The target is acyl-coenzyme A thioesterase THEM4.

Target sequence: MRKIINPYKKYKGYNCFGCAPENKHGLQMTFYEDGDEIVSVWKPKDFFQGYLNVLHGGIQASLIDEIGSWVVLIKGRTAGVTSKLEVRYKKAVYVNKGTIKLRAKIHQIRRNLYTIYVRLFDAEETLCAEGYVTYFTFSKEKASQDFYFPDYEEFFED

Starting binder sequence: GDDDDDEDDDDDDEVDAMLDFLYNMFQSAQSSGNDDDIIQFIYQAYQFLQSAENGDDPDFDDDDLAFIMFLLDDVFRFLLRRRRRR

This is the structural model for those sequences.
Amino acid sequence: MRKIINPYKKYKGYNCFGCAPENKHGLQMTFYEDGDEIVSVWKPKDFFQGYLNVLHGGIQASLIDEIGSWVVLIKGRTAGVTSKLEVRYKKAVYVNKGTIKLRAKIHQIRRNLYTIYVRLFDAEETLCAEGYVTYFTFSKEKASQDFYFPDYEEFFED
Amino acid sequence: GDDDDDEDDDDDDEVDAMLDFLYNMFQSAQSSGNDDDIIQFIYQAYQFLQSAENGDDPDFDDDDLAFIMFLLDDVFRFLLRRRRRR
């Protein structure tokens, strides 16, 4: 797996809930490229629970949306906004039973709509949630101008 | 199955072709910045939305309508920026 660097951290005021490394109130997600998939290994924090020790469904949705957007960044090489987020919850995920893993890949591209398929596994590698996230993507020019899309090499250079 | 299509796919293919056509008009308008291209795109997008409002065939679903609206929003933002630069 190849590690993906977050180049957006260089921007003043950057504080993304999903992946900003300096946002201690956020998810602080990190990502790897593994073939046609993007992978995230994520350790739940206690304060992300809903019912006692159960990872909140909304946090799971946020994880799924975030890795989905990173598929657009890395595989689509552009920026997009979430148009639709669909999640199916299959089994409870616990904040106190170890690290979870997400895997995401392009399911479909139509025009500039990217639909991403995402799977969420618990520490025992059980599929606990999955989703389809659709992103409306922008031209390379708009991504750079309006969304600060960096030089692509910055995603892989220290 | 490899190439198996059914009767429902024919309606989806027609909508897909219409959205491809509209998207090509959008790309031309954005690339050229030409007022005629922009007006043609806006007119065509409006016609598709009006057809959907009237319940005409083919039937656009909510995702299709959202896509058309995203394209329109992007063109209007382009026009607003161009006006500020004049």
């Amino acid at each position: 797996m190849r590690k993906i660097i977050n180049p957006y951290k260089k921007y003043k005021g950057y504080n993304c809930f999903g992946c900003a490394p300096e946002n201690k109130h956020g998810l602080q997600m990190t990502f790897y490229e593994d073939g046609d998939e993007i992978v995230s290994v994520w350790k739940p924090k206690d304060f992300f629970q809903g019912y006692l020790n159960v990872l909140h469904g909304g946090i799971q949705a946020s994880l799924i949306d975030e890795i989905g957007s990173w598929v657009v960044l890395i595989k689509g090489r552009t920026a997009g906004v979430t148009s639709k987020l669909e999640v199916r919850y299959k089994k409870a995920v616990y904040v106190n039973k170890g690290t979870i893993k997400l895997r995401a890949k392009i399911h479909q591209i139509r025009r500039n709509l990217y639909t991403i398929y995402v799977r969420l596994f618990d520490a025992e590698e059980t599929l606990c949630a999955e989703g389809y996230v659709t992103y409306f993507t922008f031209s390379k020019e708009k991504a750079s101008q309006d969304f600060y899309f960096p030089d692509y090499e910055e995603f892989f250079e220290d | 199955g490899d190439d198996d299509d059914d009767e429902d796919d024919d309606d989806d293919d027609e909508v897909d072709a219409m959205l491809d056509f509209l998207y090509n008009m959008f790309q031309s308008a954005q690339s050229s910045g030409n007022d005629d291209d922009i007006i043609q795109f806006i007119y065509q997008a409006y016609q598709f939305l009006q057809s959907a409002e009237n319940g005409d065939d083919p039937d656009f679903d909510d995702d299709d309508l959202a896509f058309i609206m995203f394209l329109l929003d992007d063109v209007f933002r382009f026009l607003l920026r161009r006006r500020r630069r004049r």

All structures here are computed models, and the binding outcomes drawn from them are predictions, not measurements.

## Mutant 1: I42Y/F67W

The I42Y/F67W variant's engagement with the target likely fades sharply. In the starting binder, Phe67 on helix 3 lies against target Arg111, Leu113 and Phe136, while Ile42 on helix 2 makes no lasting contact. Both side chains grow, but the mutant cannot be placed reliably, so neither edit can be singled out.

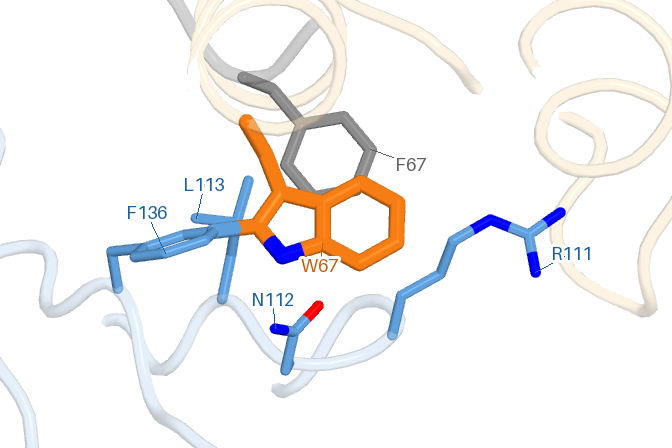
F67W beside target Arg111, Asn112, Leu113 and Phe136, with the old side chain gray, the new one orange and target residues blue. Dashes in these pictures mark polar contacts in a single prediction; the discussion ignores those that don't recur across predictions.

## Mutant 2: Y23L

In the Y23L variant, predicted recognition of the target is far poorer. Binder Tyr23, on helix 1, rests against the target loop residues Arg111 and Asn112, and with leucine no dependable complex emerges. A flat aromatic ring may cover this loop in a way that a shorter, branched side chain cannot.

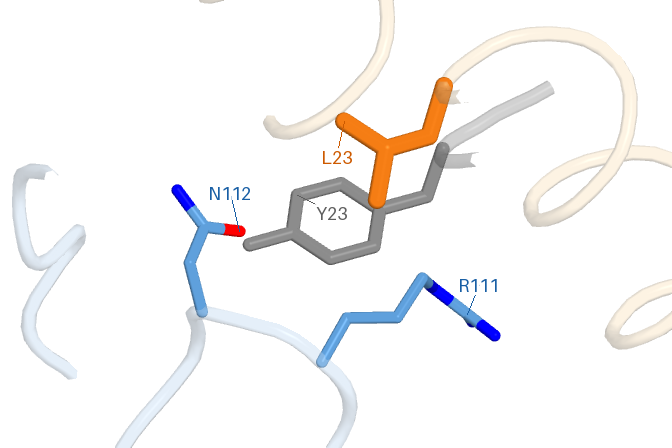
Y23L with target Arg111 and Asn112.

## Mutant 3: F70I

Here F70I is examined, and predicted binding is greatly diminished. Binder Phe70, on helix 3, meets a largely nonpolar strand surface formed by target Val81, Ser83 and Phe136. The mutant's placement is uncertain. Isoleucine is also hydrophobic, so the ring's reach and shape probably matter.

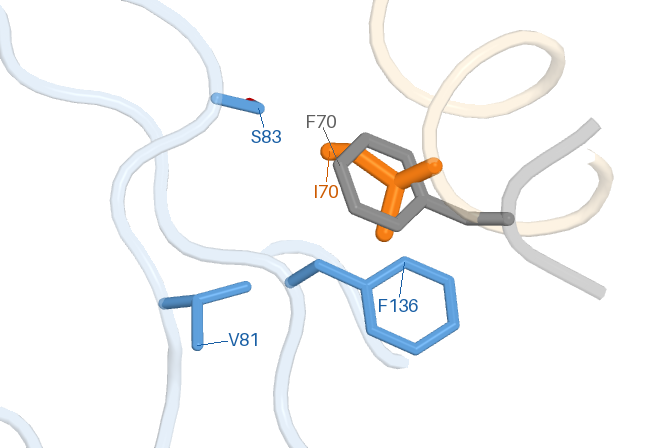
F70I with target Val81, Ser83 and Phe136.

## Mutant 4: Q30E

With Q30E, the binder is predicted to hold the target more tightly. Gln30 on helix 1 has no persistent partner, whereas Glu30 touches target Lys142 and forms a salt bridge with it. Adding a negative charge at almost unchanged size plausibly explains the gain. This mutant becomes the running best.

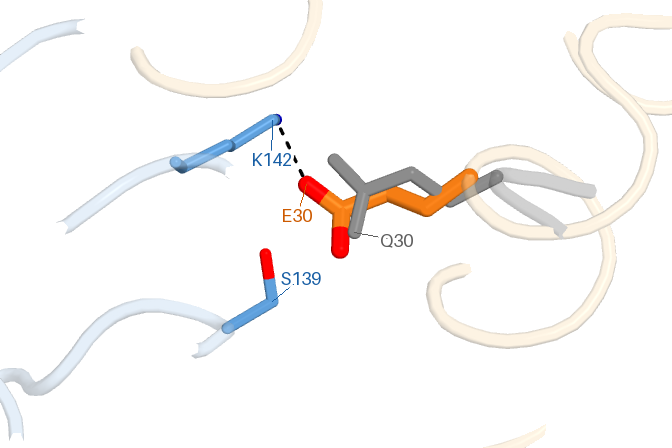
Q30E with target Ser139 and Lys142.

## Mutant 5: D74Q

When it comes to D74Q, predicted binding gets worse. Binder Asp74, on helix 3, contacts target Phe138 and Lys142 and pairs with the lysine's charge. Gln74 keeps the Phe138 contact but offers Lys142 only a hydrogen bond. Binder Phe70 gains target Phe138 and loses Ser83, and binder Leu71 leaves target Phe136. The missing salt bridge is a likely cost, and the edit is dropped.

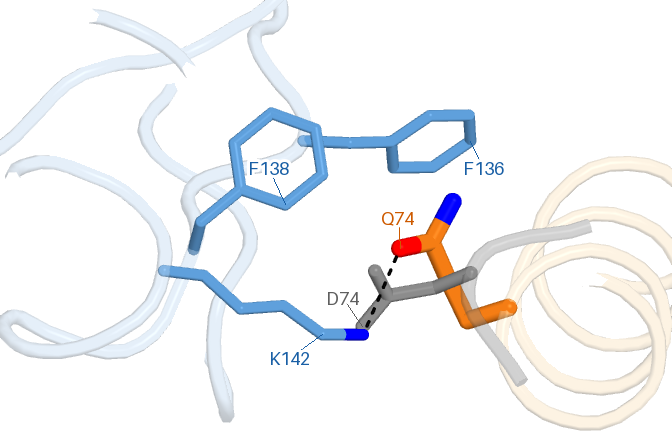
D74Q with target Phe136, Phe138 and Lys142.

## Mutant 6: F21E/F67W/R77E

The F21E/F67W/R77E variant's engagement with the target likely intensifies. Binder Trp67 retains the phenylalanine's contacts with target Arg111, Leu113 and Phe136 and adds a hydrogen bond to Asn112, something its indole NH makes possible. Position 21 on helix 1 has no stable contact either way. On helix 3, Arg77 only grazes target Phe138, and Glu77 sits near the similarly charged target Asp146. Binder Phe70 loses target Val81, and binder Asp74 loses Phe138.

The new hydrogen bond may help, although no edit is isolated. The setback in mutant 1 now seems to reflect I42Y or the different background. All three edits enter the running best.

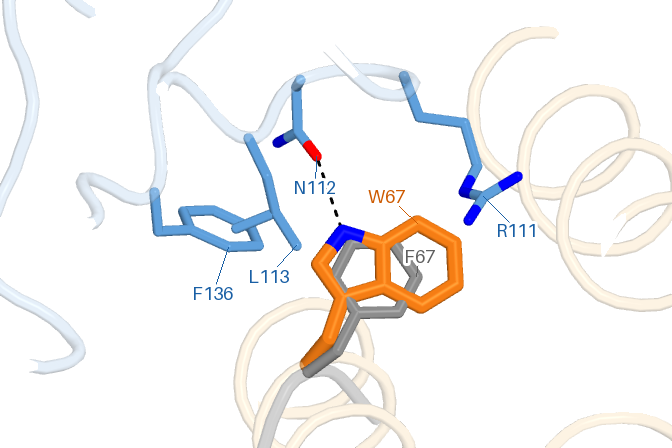
F67W with target Arg111, Asn112, Leu113 and Phe136.

## Mutant 7: D2G/Y23L

In the D2G/Y23L variant, modelled recognition is much poorer. Binder position 2, in a loop, has no regular target contact with either residue. Leu23 still reaches target Arg111 but lacks the tyrosine's contact with Asn112. Together with mutant 2, this points to Y23L as the probable cause.

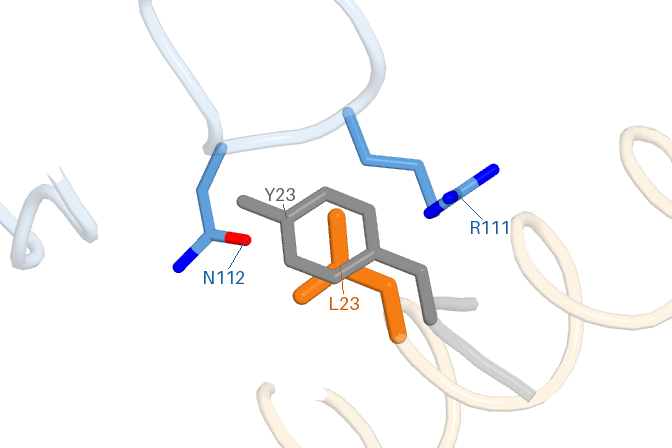
Y23L with target Arg111 and Asn112.

## Mutant 8: Y23D/F70I/L71I

Here Y23D/F70I/L71I is examined. Predicted binding falls steeply, and no trustworthy arrangement is found. The edits remove the binder's ring from target Arg111 and Asn112 and put β-branched residues, which helices tolerate less well, at two positions touching target Phe136. F70I is already damaging alone, so little can be inferred about the other two.

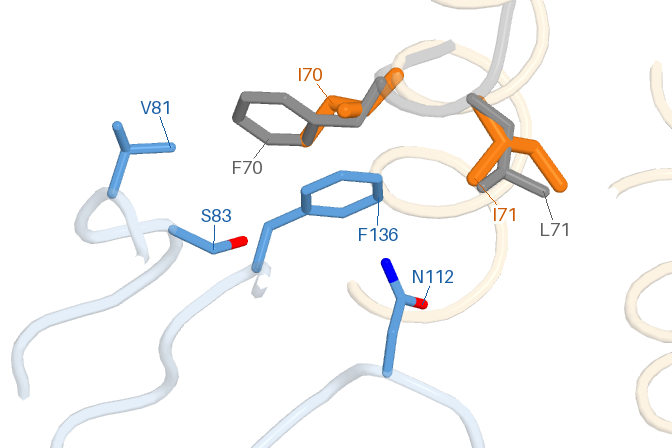
F70I and L71I with target Val81, Ser83, Asn112 and Phe136.

## Mutant 9: D16E/Y23E/W67M

With D16E/Y23E/W67M, the binder is expected to hold the target far more loosely. In the running best, Asp16 on helix 1 forms salt bridges with target Arg110 and Arg111 and a backbone hydrogen bond to Arg111. The mutant lengthens this acid and removes both aromatic residues that contact Arg111 and Asn112. Losing the rings is a plausible cause, but the complex is too uncertain to show it.

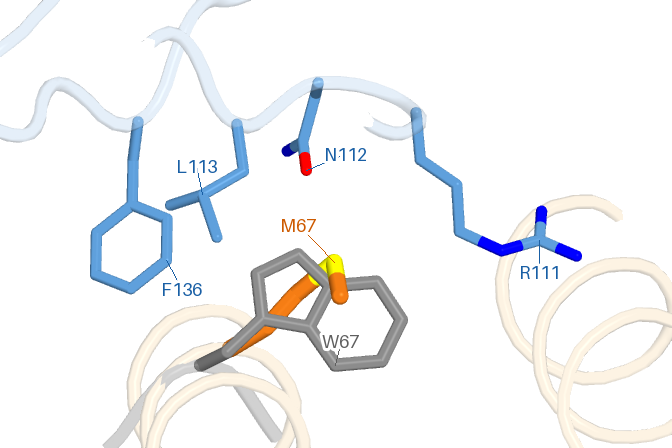
W67M with target Arg111, Asn112, Leu113 and Phe136.

## Mutant 10: D16E/D74E

When it comes to D16E/D74E, predicted binding stays about where it is. Binder Glu16 keeps the salt bridges to target Arg110 and Arg111 but loses the backbone hydrogen bond. Glu74 keeps the bridge to target Lys142 and also touches Phe138, while binder Asp64 gains a bridge to Arg110. Both sites appear to accept a longer acid, which suggests D16E is not the main problem in mutant 9. The running best is unchanged.

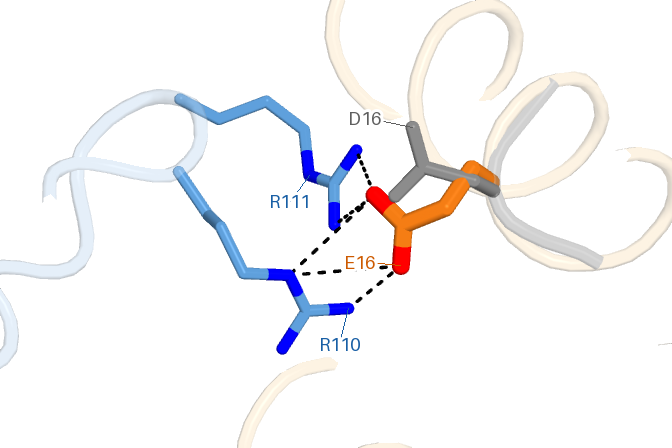
D16E with target Arg110 and Arg111.

## Mutant 11: L19W/F70Y

The L19W/F70Y variant's engagement with the target likely drops sharply. Binder Leu19, on helix 1, lies along target Arg111, and Phe70 lies against target Phe136. Tryptophan may crowd the first site, or the tyrosine hydroxyl may suit the second poorly. Without a reliable model of the complex, these possibilities cannot be separated.

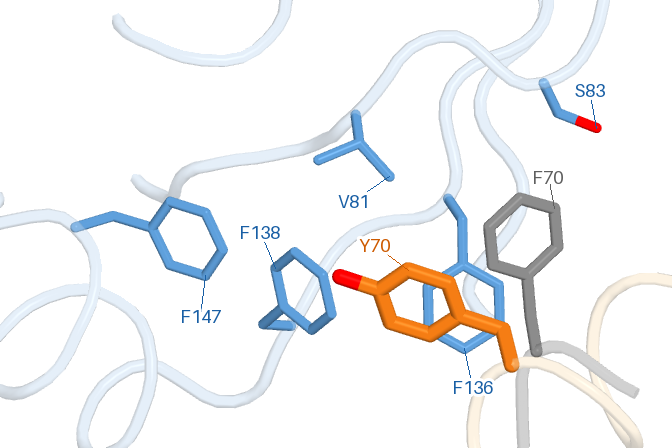
F70Y with target Val81, Ser83, Phe136, Phe138 and Phe147.

## Mutant 12: N54T

In the N54T variant, predicted recognition is essentially intact. Neither asparagine nor threonine at this helix 2 position holds a target contact, consistent with a neutral exchange of small polar residues. The edit is not kept.

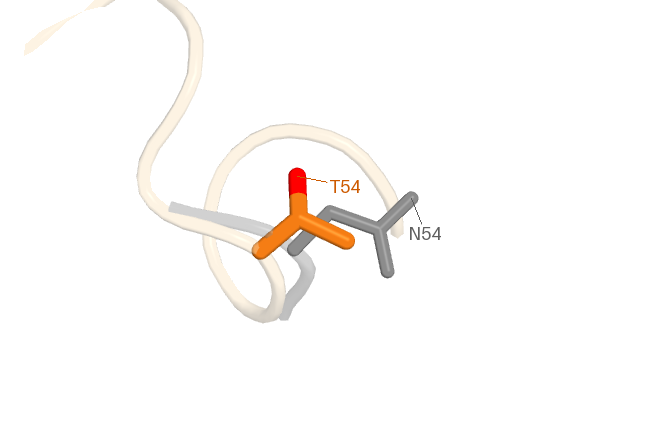
N54T, with no target residue close enough to draw.

## Mutant 13: D16S/D20S/D74M

Here D16S/D20S/D74M is examined, and predicted binding is severely diminished. The edits neutralize binder acids that pair with target Arg110 and Arg111 (Asp16), Arg111 (Asp20, also on helix 1) and Lys142 (Asp74). The mutant has no well-defined bound position. Lost charge complementarity is the likely reason, though each acid's share is unknown.

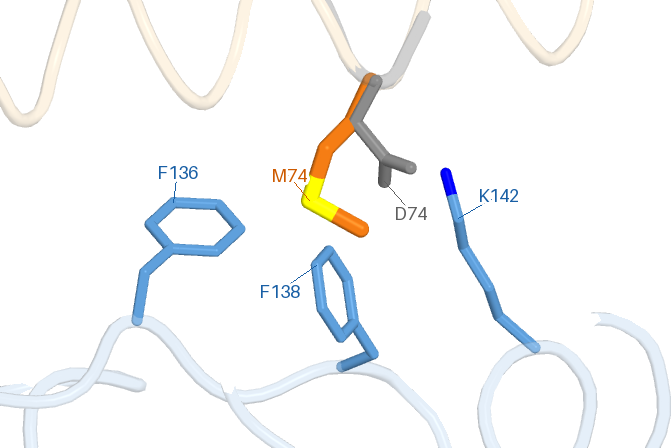
D74M with target Phe136, Phe138 and Lys142, the variant laid onto the earlier design's pose.

## Mutant 14: I39E

With I39E, the binder is predicted to hold the target about as well as the running best. Position 39 on helix 2 has no consistent target contact before or after, so the added charge apparently finds no partner. Ile39 stays.

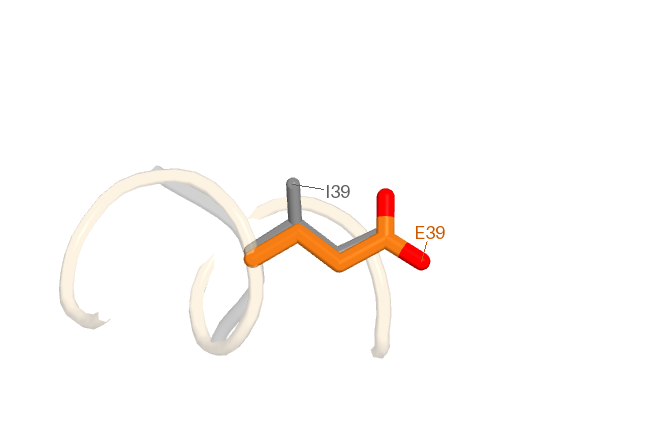
I39E, with no target residue near enough to be shown.

## Mutant 15: L19E

When it comes to L19E, computed binding gets worse. Binder Glu19 trades the leucine's packing against target Arg111 for a salt bridge, and binder Asp63, Ala66 and Phe70 gain contacts with target Lys84, Phe136 and Val81, respectively. These gains do not explain the decline. Arg111 already pairs with binder Asp16 and Asp20, so it may benefit more from nonpolar cover than from another acid.

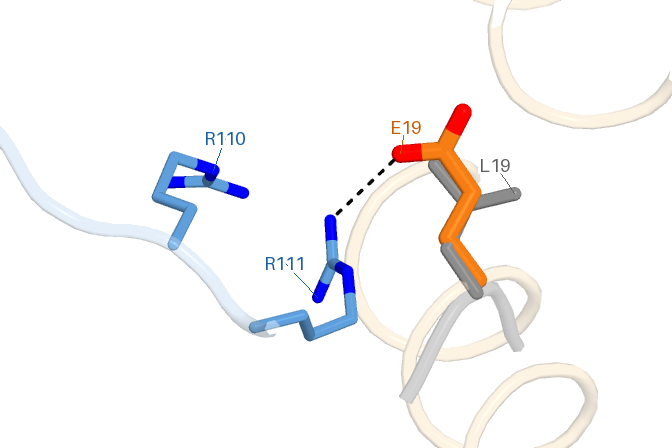
L19E with target Arg110 and Arg111.

## Mutant 16: Y23L

The Y23L variant's engagement with the target likely weakens greatly, this time on the current running best. Binder Leu23 again touches target Arg111 but not Asn112. With no accompanying edit, this shows that Y23L is enough to account for mutant 7.

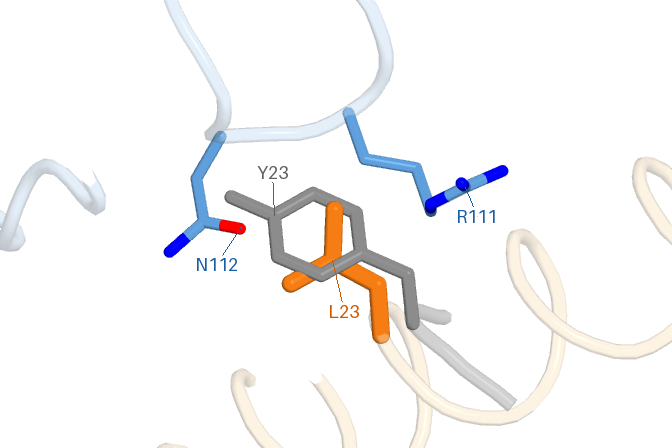
Y23L with target Arg111 and Asn112.

## Mutant 17: D20E/Y23F

In the D20E/Y23F variant, predicted recognition is poorer. Binder Glu20 keeps the salt bridge to target Arg111 and now also lies against it, and Phe23 preserves the contacts with Arg111 and Asn112. The decline is milder than with leucine, consistent with a preference for a ring. The contacts do not reveal whether the missing hydroxyl or the longer acid is responsible.

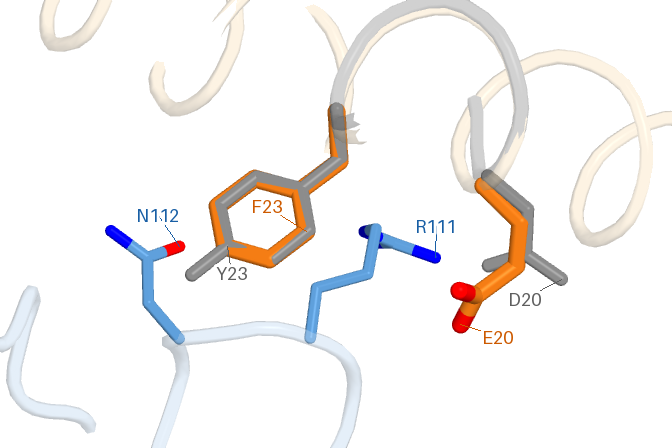
Y23F and D20E with target Arg111 and Asn112.

## Mutant 18: D3N/F41V

Here D3N/F41V is examined, and predicted binding is enhanced. Neither binder position, 3 in a loop or 41 on helix 2, has a sustained target contact before or after. Elsewhere, binder Phe70 regains target Val81, and Asp74 moves its packing from target Lys142 to Phe136 and Phe138 while keeping its salt bridge. An indirect adjustment of helix 3 is possible, but neither edit can be credited individually. Both join the running best.

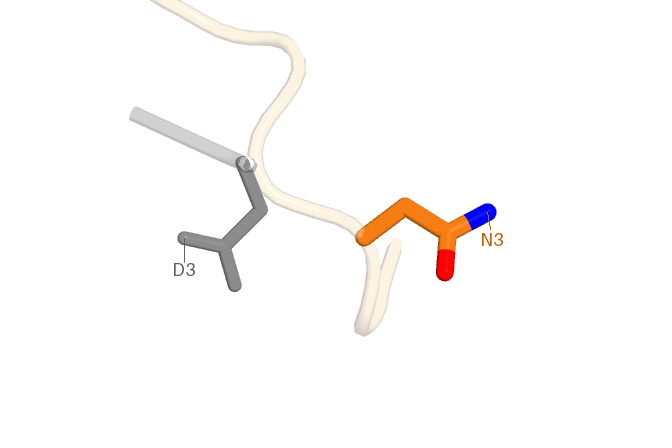
D3N, with the old binder laid onto the new pose and no target residue close enough to draw.

## Resulting design

Mutant 18 is the best design overall and carries D3N/F21E/Q30E/F41V/F67W/R77E. Its interface is modelled with confidence, and its predicted binding is far better than that of the starting binder.

Final binder sequence: GDNDDDEDDDDDDEVDAMLDELYNMFQSAESSGNDDDIIQVIYQAYQFLQSAENGDDPDFDDDDLAWIMFLLDDVFEFLLRRRRRR

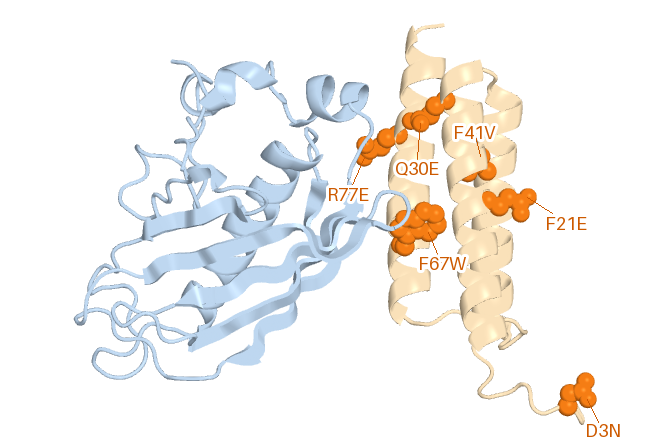
The whole final complex, with the target pale blue, the binder pale orange and side chains that differ from the start as orange spheres.

## What the predictions favor

Around target Arg110, Arg111 and Asn112, the predictions favor acids combined with nonpolar cover from binder helix 1. Position 16 appears to accept aspartate or glutamate. In the final model, Asp16 rests against Arg110 and Asp20 bridges to both arginines. Leucine is preferred to glutamate at position 19, and tyrosine fares best at 23.

The target's strand surface is met by hydrophobic residues on binder helix 3. Trp67 covers Arg111, Leu113 and Phe136 and hydrogen-bonds to Asn112, Phe70 spans Val81, Ser83 and Phe136, and Leu71 adds to the cover of Phe136.

Near target Lys142, negative charge is favored. Binder position 74 appears to take either acid, and Glu77 also bridges to the lysine in the final model, despite lying near target Asp146. Glu30 improves predicted binding when introduced, although its bridge is not among the final contacts. Binder Asp63 pairs with target Lys84, and binder Arg81 with target Gln145 and Asp146, but neither is tested by an edit.

The predictions argue against replacing the rings at binder positions 23 and 70 with aliphatic side chains, putting an acid at 19, and neutralizing Asp74, whether alone or together with Asp16 and Asp20.